Designing a nanobody against a DUF2524 family protein

The target is a DUF2524 family protein from Gracilibacillus, or possibly one domain of it. The site of interest is mostly helical and combines a stretch near the C-terminus with a short piece of helix and loop from earlier in the chain.

Target sequence: MTTRESLEHLLAEGNQIIEQAEEQLQMSNRNHFHMNEDYTNAHLELEQLSEDIDRMMRSANHQQKEQLHRFQLVVREKLNDMILDEVDVTRFE

The binder is a nanobody (VHH) of 124 residues, and it starts as: QVQLVESGGGMVQPGGSLRLSCAASGFIFSLYRMSWVRRAPGKGPEWVSTIKLRSGYTSYADSVKGRFTISRDNAKNTLYLQMNSLKPEDTALYYCTAVSVLYTGSGYTPEFYWGQGTQVTVSS

Co-folded model of the target and the binder:
Amino acid sequence: MTTRESLEHLLAEGNQIIEQAEEQLQMSNRNHFHMNEDYTNAHLELEQLSEDIDRMMRSANHQQKEQLHRFQLVVREKLNDMILDEVDVTRFE
Amino acid sequence: QVQLVESGGGMVQPGGSLRLSCAASGFIFSLYRMSWVRRAPGKGPEWVSTIKLRSGYTSYADSVKGRFTISRDNAKNTLYLQMNSLKPEDTALYYCTAVSVLYTGSGYTPEFYWGQGTQVTVSS
């Protein structure tokens, strides 16, 4: 069962993880910076956060699921950017 | 049932301008990284520009920097390319492309979509 305290903790911790990921994305964009440990750790923390959201969603009530879903969309957006920046994709070859 | 439909191509004199559009359907547009790729006669594909998801970070090939501007309207599911100061070497078939990552339970797999292209011809 998802409690108010566990949800508030997940959202607060999750926002910090999202901010760290955004910093790494901006550094990568600005400096053509090779991915380092900080970038990799931010990406891994986002993946863990995504799994934690999924897990909490399973025991959440309707109102809590709406909050988690909105949060999940933000997390997925950042994950997509980080993964696509990491993948050496030659779409036109 | 994914569709990318380009429009706005045509003939233009050197120094002229064109604005390309790409209407997208069949996917959640805001979750896709969008790009323009061009293919000149007798040549392979050349990446032109990319715009990231909702944030709108953009990047350009050196050959078009300062002349081309990529943008997107996520509410209208439309990607744009404003092309100014056109040169004969910009003559090409311009394609709209979309890519996102699908989580498959064991990893992430990129999915790509391409449009049919719109012809841009810059005659000197």

Numbering is sequential along each chain and follows no antibody scheme. Every swap is in the binder. The structures and outcomes here are all computed views of the interface, and none comes from a laboratory measurement. The starting design has no reliable predicted placement on the target.

1. The first variant is Y103W/P110I, and its predicted consequence for complex formation is a large gain. The binder now settles into a defined pose. In CDR3, W103 lies against target R76, L79 and I83 and hydrogen-bonds to target N80, while I110 also rests on target I83. A broad indole and a branched aliphatic group plausibly suit this largely nonpolar patch of helix, though we cannot divide the credit between them. Both swaps are carried forward.

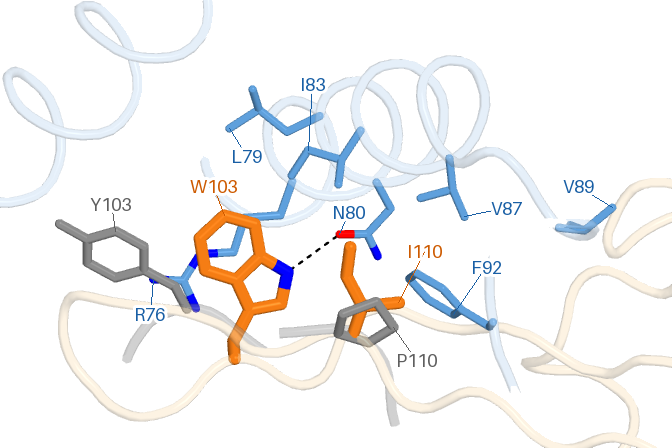
Y103W/P110I near target R76, L79, N80 and I83, with old side chains in gray, new ones in orange and target residues in blue. These views use one predicted model apiece and draw its polar contacts as dashes; only those that persist from model to model count as bonds in the text.

2. As I read the prediction, Y57E/I110L is a large loss for binding. In CDR2, Y57 hydrogen-bonds to the backbone of target N29 and leans on target N29 and F33, whereas glutamate finds no lasting partner. In CDR3, leucine only grazes target I83, L84 and V87, where isoleucine sits firmly on I83. The pose moves, and looser packing in either loop could contribute to the loss. Neither swap is kept.

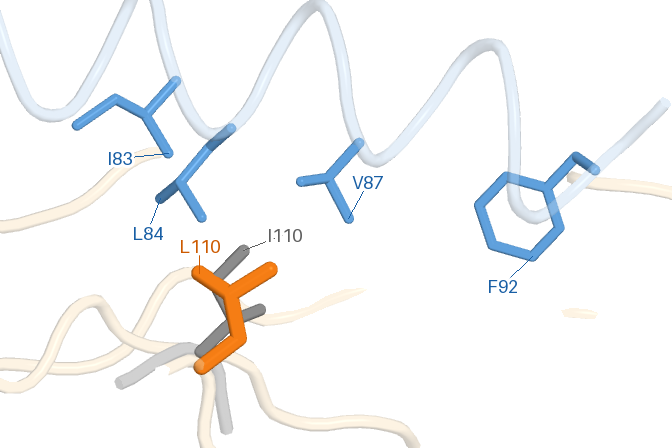
I110L beside target I83, L84, V87 and F92.

3. Now, when it comes to Y57E alone, predicted binding gets worse. Glutamate hydrogen-bonds to target N29, but it gives up the ring's packing and brings a negative charge close to target E22. The binder shifts, and its W114 leaves target F92. The swap is dropped. This loss is milder than in variant 2, which suggests that I110L does additional harm there.

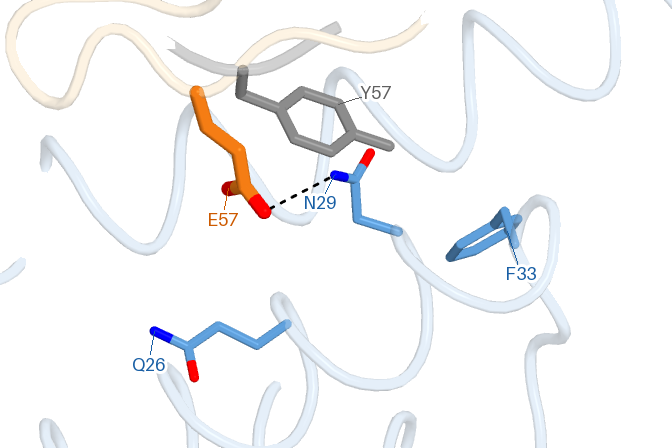
Y57E with target Q26, N29 and F33.

4. What is modeled in this case is R33D/F112I, and it appears to leave binding about the same. In CDR1, R33 forms salt bridges with target D81 and D85 and hydrogen-bonds to the backbone of target L84. Aspartate still touches L84 but faces the like charges of target D85 and D88. In CDR3, F112 rests on target F92, while isoleucine just brushes target R91. As the pose shifts, binder T97 gains a hydrogen bond to target R91 and binder K52 loses its own to target N29. The contacts do not explain why the charge reversal is tolerated. The best design so far stands.

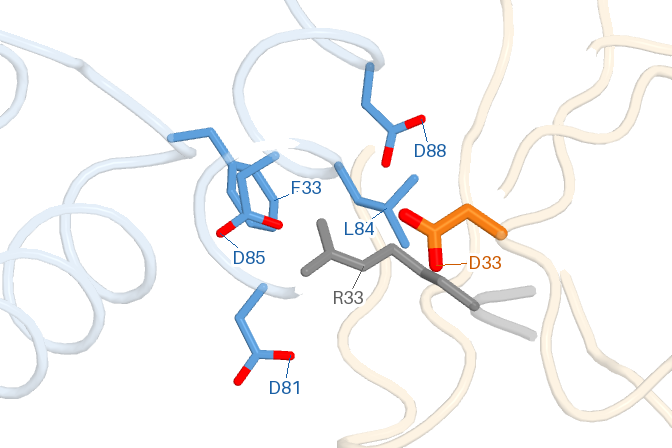
R33D among target D81, L84, D85 and D88.

5. For R33L/K52S, the computed consequence is a large loss, and the binder can no longer be placed reliably. Leucine cannot make the salt bridges of R33. Serine replaces a CDR2 lysine that pairs with target D85 and hydrogen-bonds to target N29. Removing both positive charges opposite an acidic surface may be more than the interface tolerates. The pair is discarded.

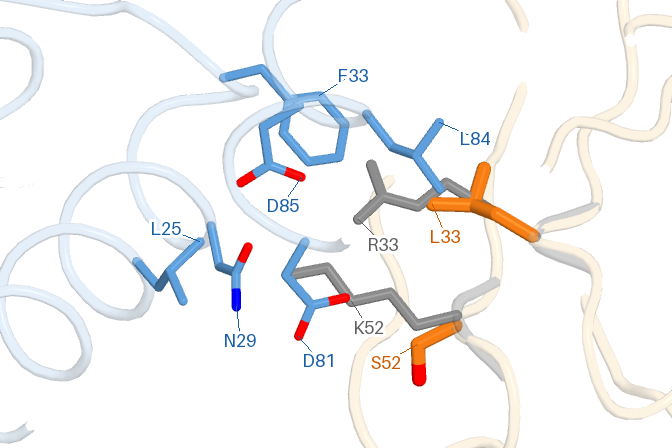
R33L/K52S laid onto the earlier design's pose, near target N29, D81, L84 and D85.

6. The way I see the model, S35A/Y108L is a large loss for binding. Beforehand, S35 in CDR1 skims target V89, and Y108 in CDR3 lies on target I83. Afterward there is no dependable pose to inspect. Losing aromatic cover over I83 is a reasonable suspect, but the effect of S35A cannot be separated out. Neither swap stays.

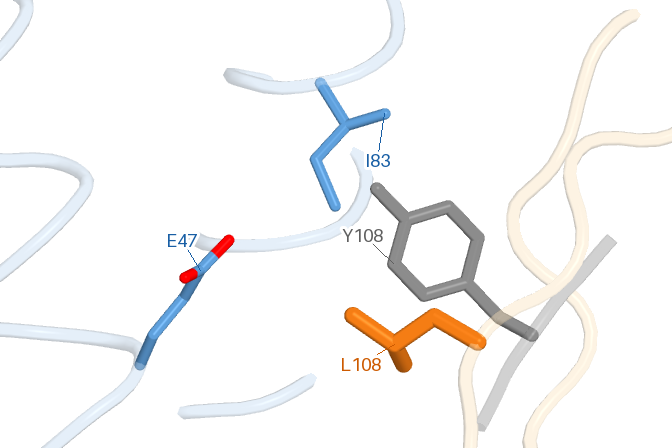
Y108L with target E47 and I83.

7. When it comes to Y57A/S100G, binding is predicted to get worse. Alanine still touches target N29, but it loses the backbone hydrogen bond and does not reach target F33. Position 100 in CDR3 only grazes target L84, whether serine or glycine. The pose moves, and binder W114 again parts from target F92. The resemblance to variant 3 suggests a cost for the missing tyrosine, although glycine may also loosen CDR3. Both swaps are set aside.

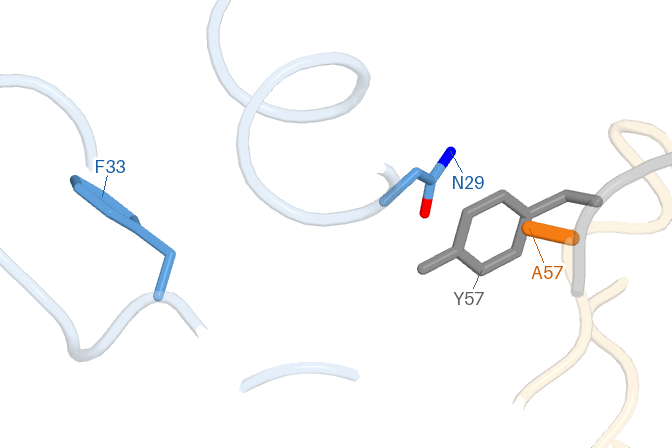
Y57A beside target N29 and F33.

8. Here the modeled variant is R33V/W103T, and it appears to impair binding severely. No trustworthy placement remains. Valine has no charge to offer target D81 and D85, and threonine is probably too small to span target R76, L79 and I83 as tryptophan does. Either change could matter, and neither is kept.

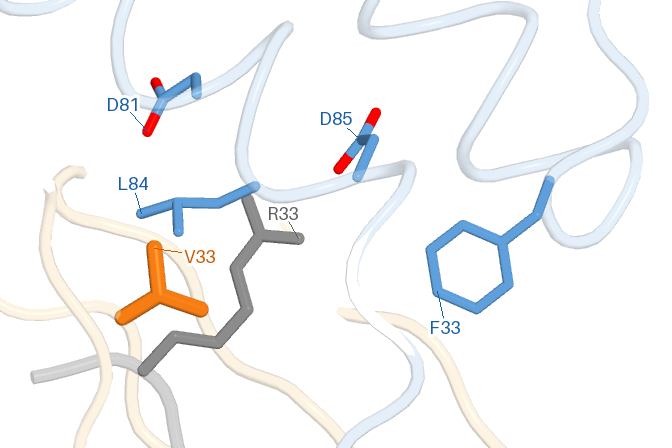
R33V near target F33, D81, L84 and D85.

9. For R54F, the predicted consequence for complex formation is essentially no difference. This CDR2 position trades a salt bridge with target E77 for ring packing against target E77 and N80, while binder W114 loses touch with target F92. Polar side chains have carbon stems on which a ring can rest, so the trade may be roughly even. The best design so far retains arginine.

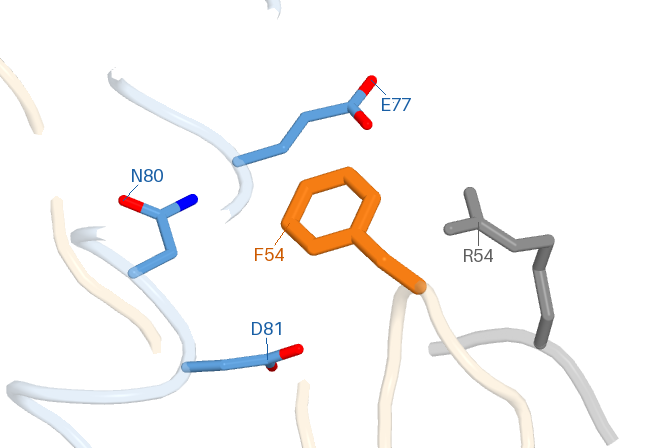
R54F near target E77, N80 and D81, with the old binder laid onto the new pose.

10. As I read the prediction, R54F/S59G is a gain for binding. F54 again exchanges the salt bridge for packing on target E77 and N80. Further along CDR2, glycine gives up the contact of S59 with target F33. Binder framework residue V37 now meets target V89, and binder W103 loses its hydrogen bond to target N80. Because R54F alone is neutral, the comparison points to S59G, at least alongside F54. The local contacts do not explain the gain, though glycine may let the binder settle differently. Both swaps enter the best design so far.

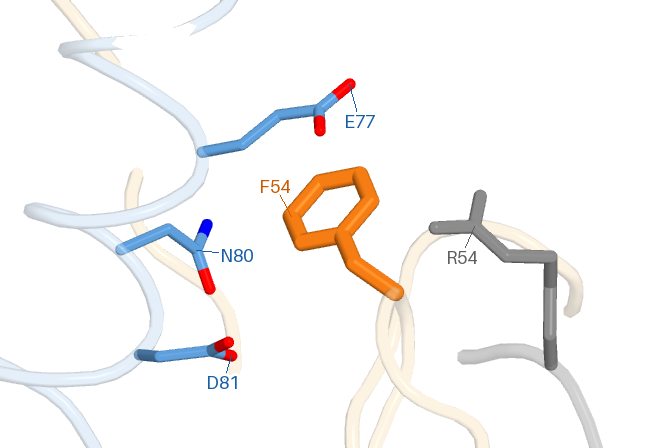
R54F with target E77, N80 and D81, the old binder again overlaid on the new pose.

11. Now, with L53T/F54A, predicted binding stays about where it was. Position 53 in CDR2 has no persistent target contact before or after. Alanine at 54 merely brushes target E77, in place of the ring's packing on E77 and N80. Meanwhile binder R39 reaches target F92, and binder W103 recovers its hydrogen bond to target N80. The ring at 54 thus seems dispensable, perhaps because other contacts compensate. These swaps are not adopted.

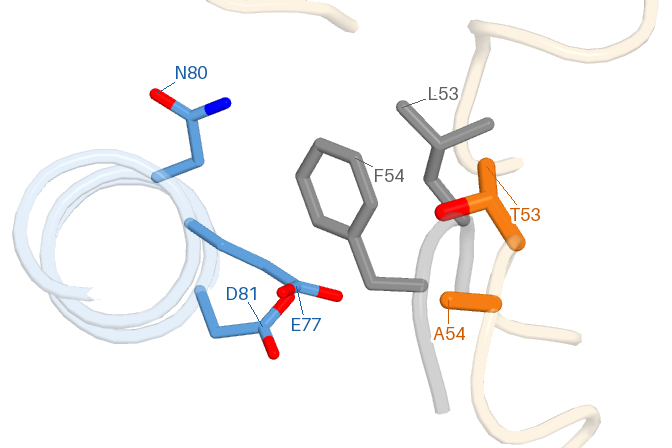
L53T/F54A near target E77, N80 and D81.

12. What is modeled next is Y57G, and it appears to impair binding. Glycine keeps none of the tyrosine's contacts with target N29 and F33. Other packing goes too: binder W47 leaves target H32, binder T50 leaves target F33, and binder F54 leaves target N80. Binder W103 regains its hydrogen bond to N80, but this is evidently not enough. The tyrosine probably steadies this whole side of the interface, and it stays.

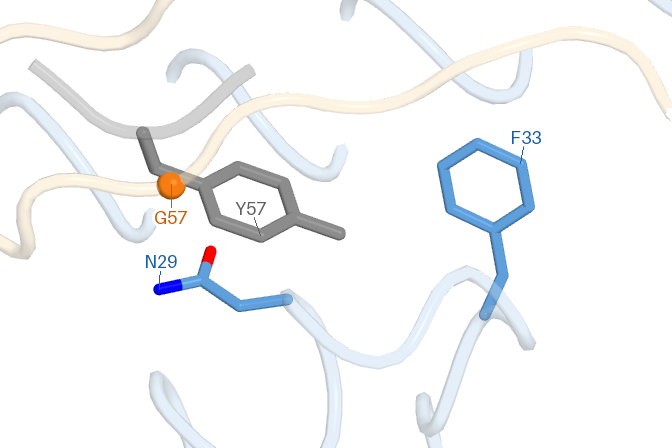
Y57G beside target N29 and F33.

13. With T50P/F54Y, the computed consequence is a large loss. Proline in CDR2 touches target F33 as threonine does. Tyrosine keeps the packing on target E77 and N80, and both it and binder W103 gain a hydrogen bond to N80. In the binder framework, however, V37 loses target V89 and T90, and P45 loses target T90. The contacts at the swapped positions do not account for the result. Proline, which lacks a backbone NH, may disturb the strand at the base of CDR2, but it is not tested alone. The pair is dropped.

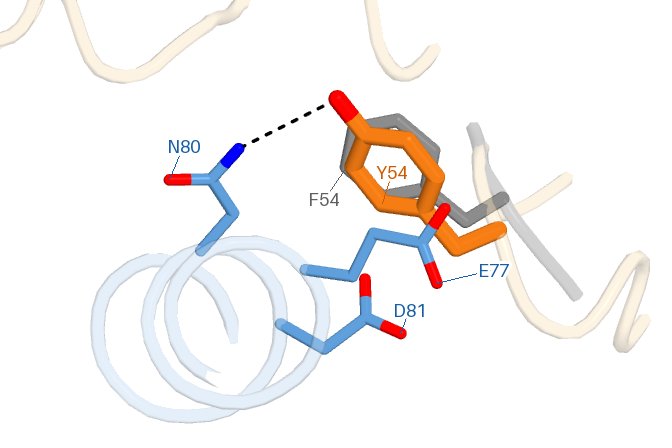
F54Y with target E77, N80 and D81.

14. The way I see it, T50Y/W103Q is a large loss for predicted binding. Tyrosine at 50 maintains contact with target F33, but glutamine at 103 has no stable hold where tryptophan covers target R76, L79 and I83. In the shifted pose, binder R33 hydrogen-bonds to the backbone of target D81 and binder W47 meets target F92, while the framework contacts with target V89 and T90 disappear. Loss of the indole would fit variant 8 as well, although added bulk at 50 could contribute. Neither swap is kept.

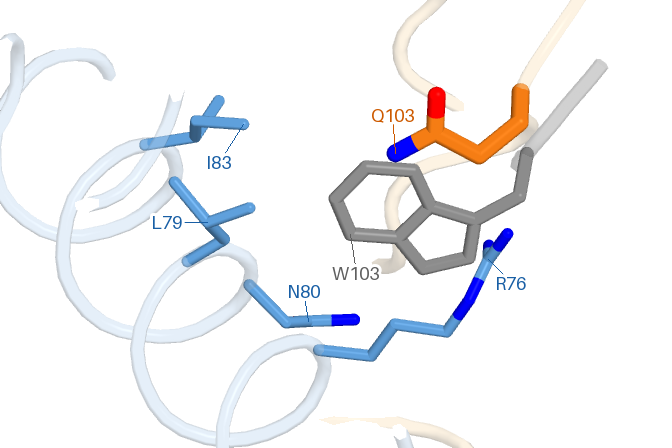
W103Q near target R76, L79, N80 and I83.

15. When it comes to Y57N/V101D, modeled binding gets much worse, and no reliable pose is found. V101 in CDR3 nestles against target N80, I83 and L84, where burying an aspartate should be costly. The variant also removes the Y57 ring from target N29 and F33, already an unfavorable change in variants 3 and 12, so both swaps may share the blame. The best design so far is unchanged.

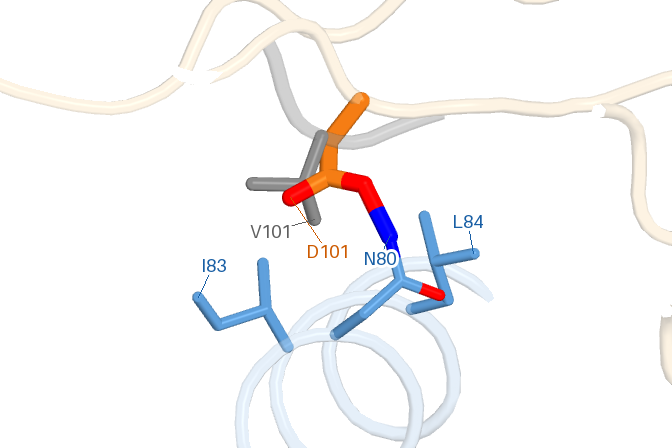
V101D among target N80, I83 and L84.

16. The swap modeled here is F112E, and it appears to enhance binding. Phenylalanine in CDR3 rests on target V89 and F92, whereas glutamate lies along target R91 and forms a salt bridge with it. Binder R33 adds a salt bridge to target D88 and a hydrogen bond to the backbone of target D81, and binder S35 meets target F92. Better charge pairing seems to outweigh the lost ring and the lost framework contacts with target V89 and T90. F112E is carried forward.

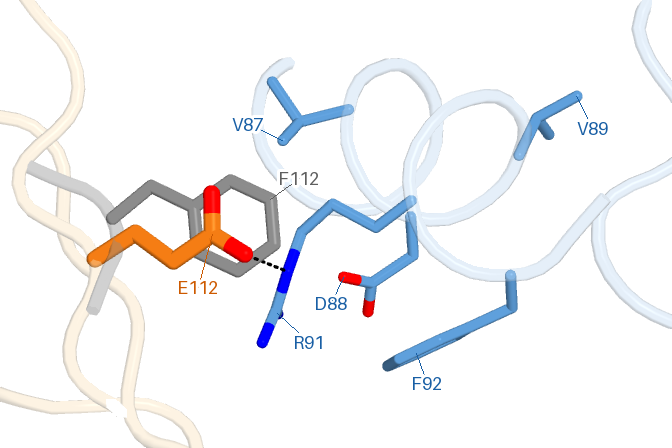
F112E near target D88, V89, R91 and F92.

17. For S55N, the predicted consequence is no real difference. The backbone of S55 in CDR2 hydrogen-bonds to target D81, while asparagine makes no consistent contact. That bond apparently contributes little on balance. Serine is retained.

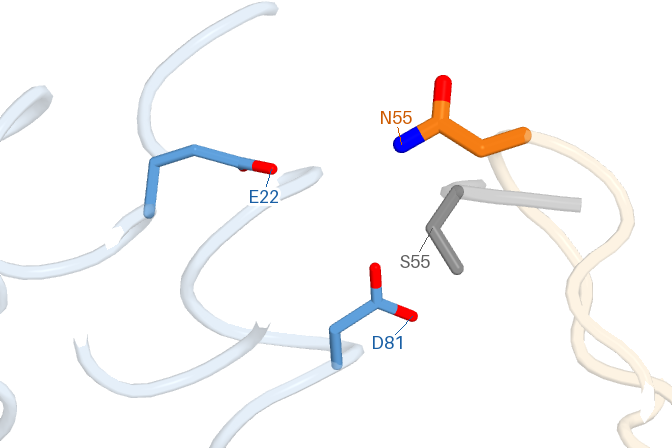
S55N with target E22 and D81.

The best design overall is variant 16, which carries R54F/S59G/Y103W/P110I/F112E. It is predicted to bind far better than the start, and its modeled interface is of moderate confidence.

Final sequence: QVQLVESGGGMVQPGGSLRLSCAASGFIFSLYRMSWVRRAPGKGPEWVSTIKLFSGYTGYADSVKGRFTISRDNAKNTLYLQMNSLKPEDTALYYCTAVSVLWTGSGYTIEEYWGQGTQVTVSS

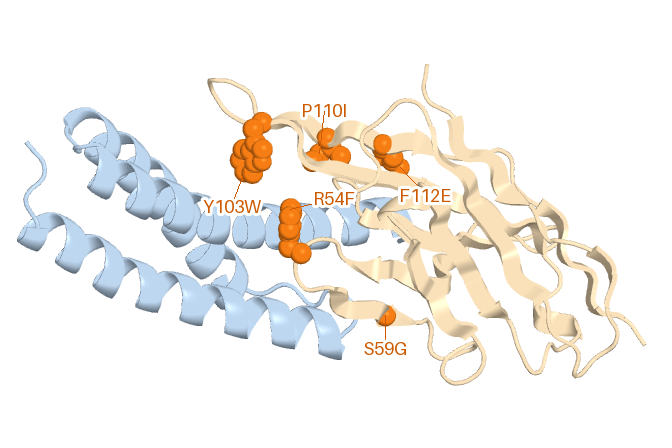
The whole final complex, with the target in pale blue, the binder in pale orange and the side chains that differ from the start as orange spheres.

What, then, does this target want? Over the helical patch around target L79, I83, L84 and V87, the predictions favor a hydrophobic CDR3: a large aromatic at binder position 103, tyrosine at 108, and branched nonpolar residues at 99, 101 and 110, with isoleucine apparently preferable to leucine at 110. This evidence comes from paired swaps and modeled contacts, so individual contributions remain uncertain. The case for binder Y57 against target N29 is more direct, since replacing it alone weakens predicted binding.

Around that core, the predictions favor complementary charge. Binder E112 pairs with target R91, and binder R33 and K52 face the acidic run of target D81, D85 and D88, although variant 4 shows that R33 is replaceable in at least one setting. Binder S35, V37, W47 and T97 gather around target F92. Glycine is favored at binder position 59 alongside F54, while positions 53, 54 and 55 look tolerant. The binder changes to avoid, by these predictions, are removing the ring at 57 and, less certainly, placing small or polar residues at 103, a charge at 101 or proline at 50, or stripping the positive charges from 33 and 52 together.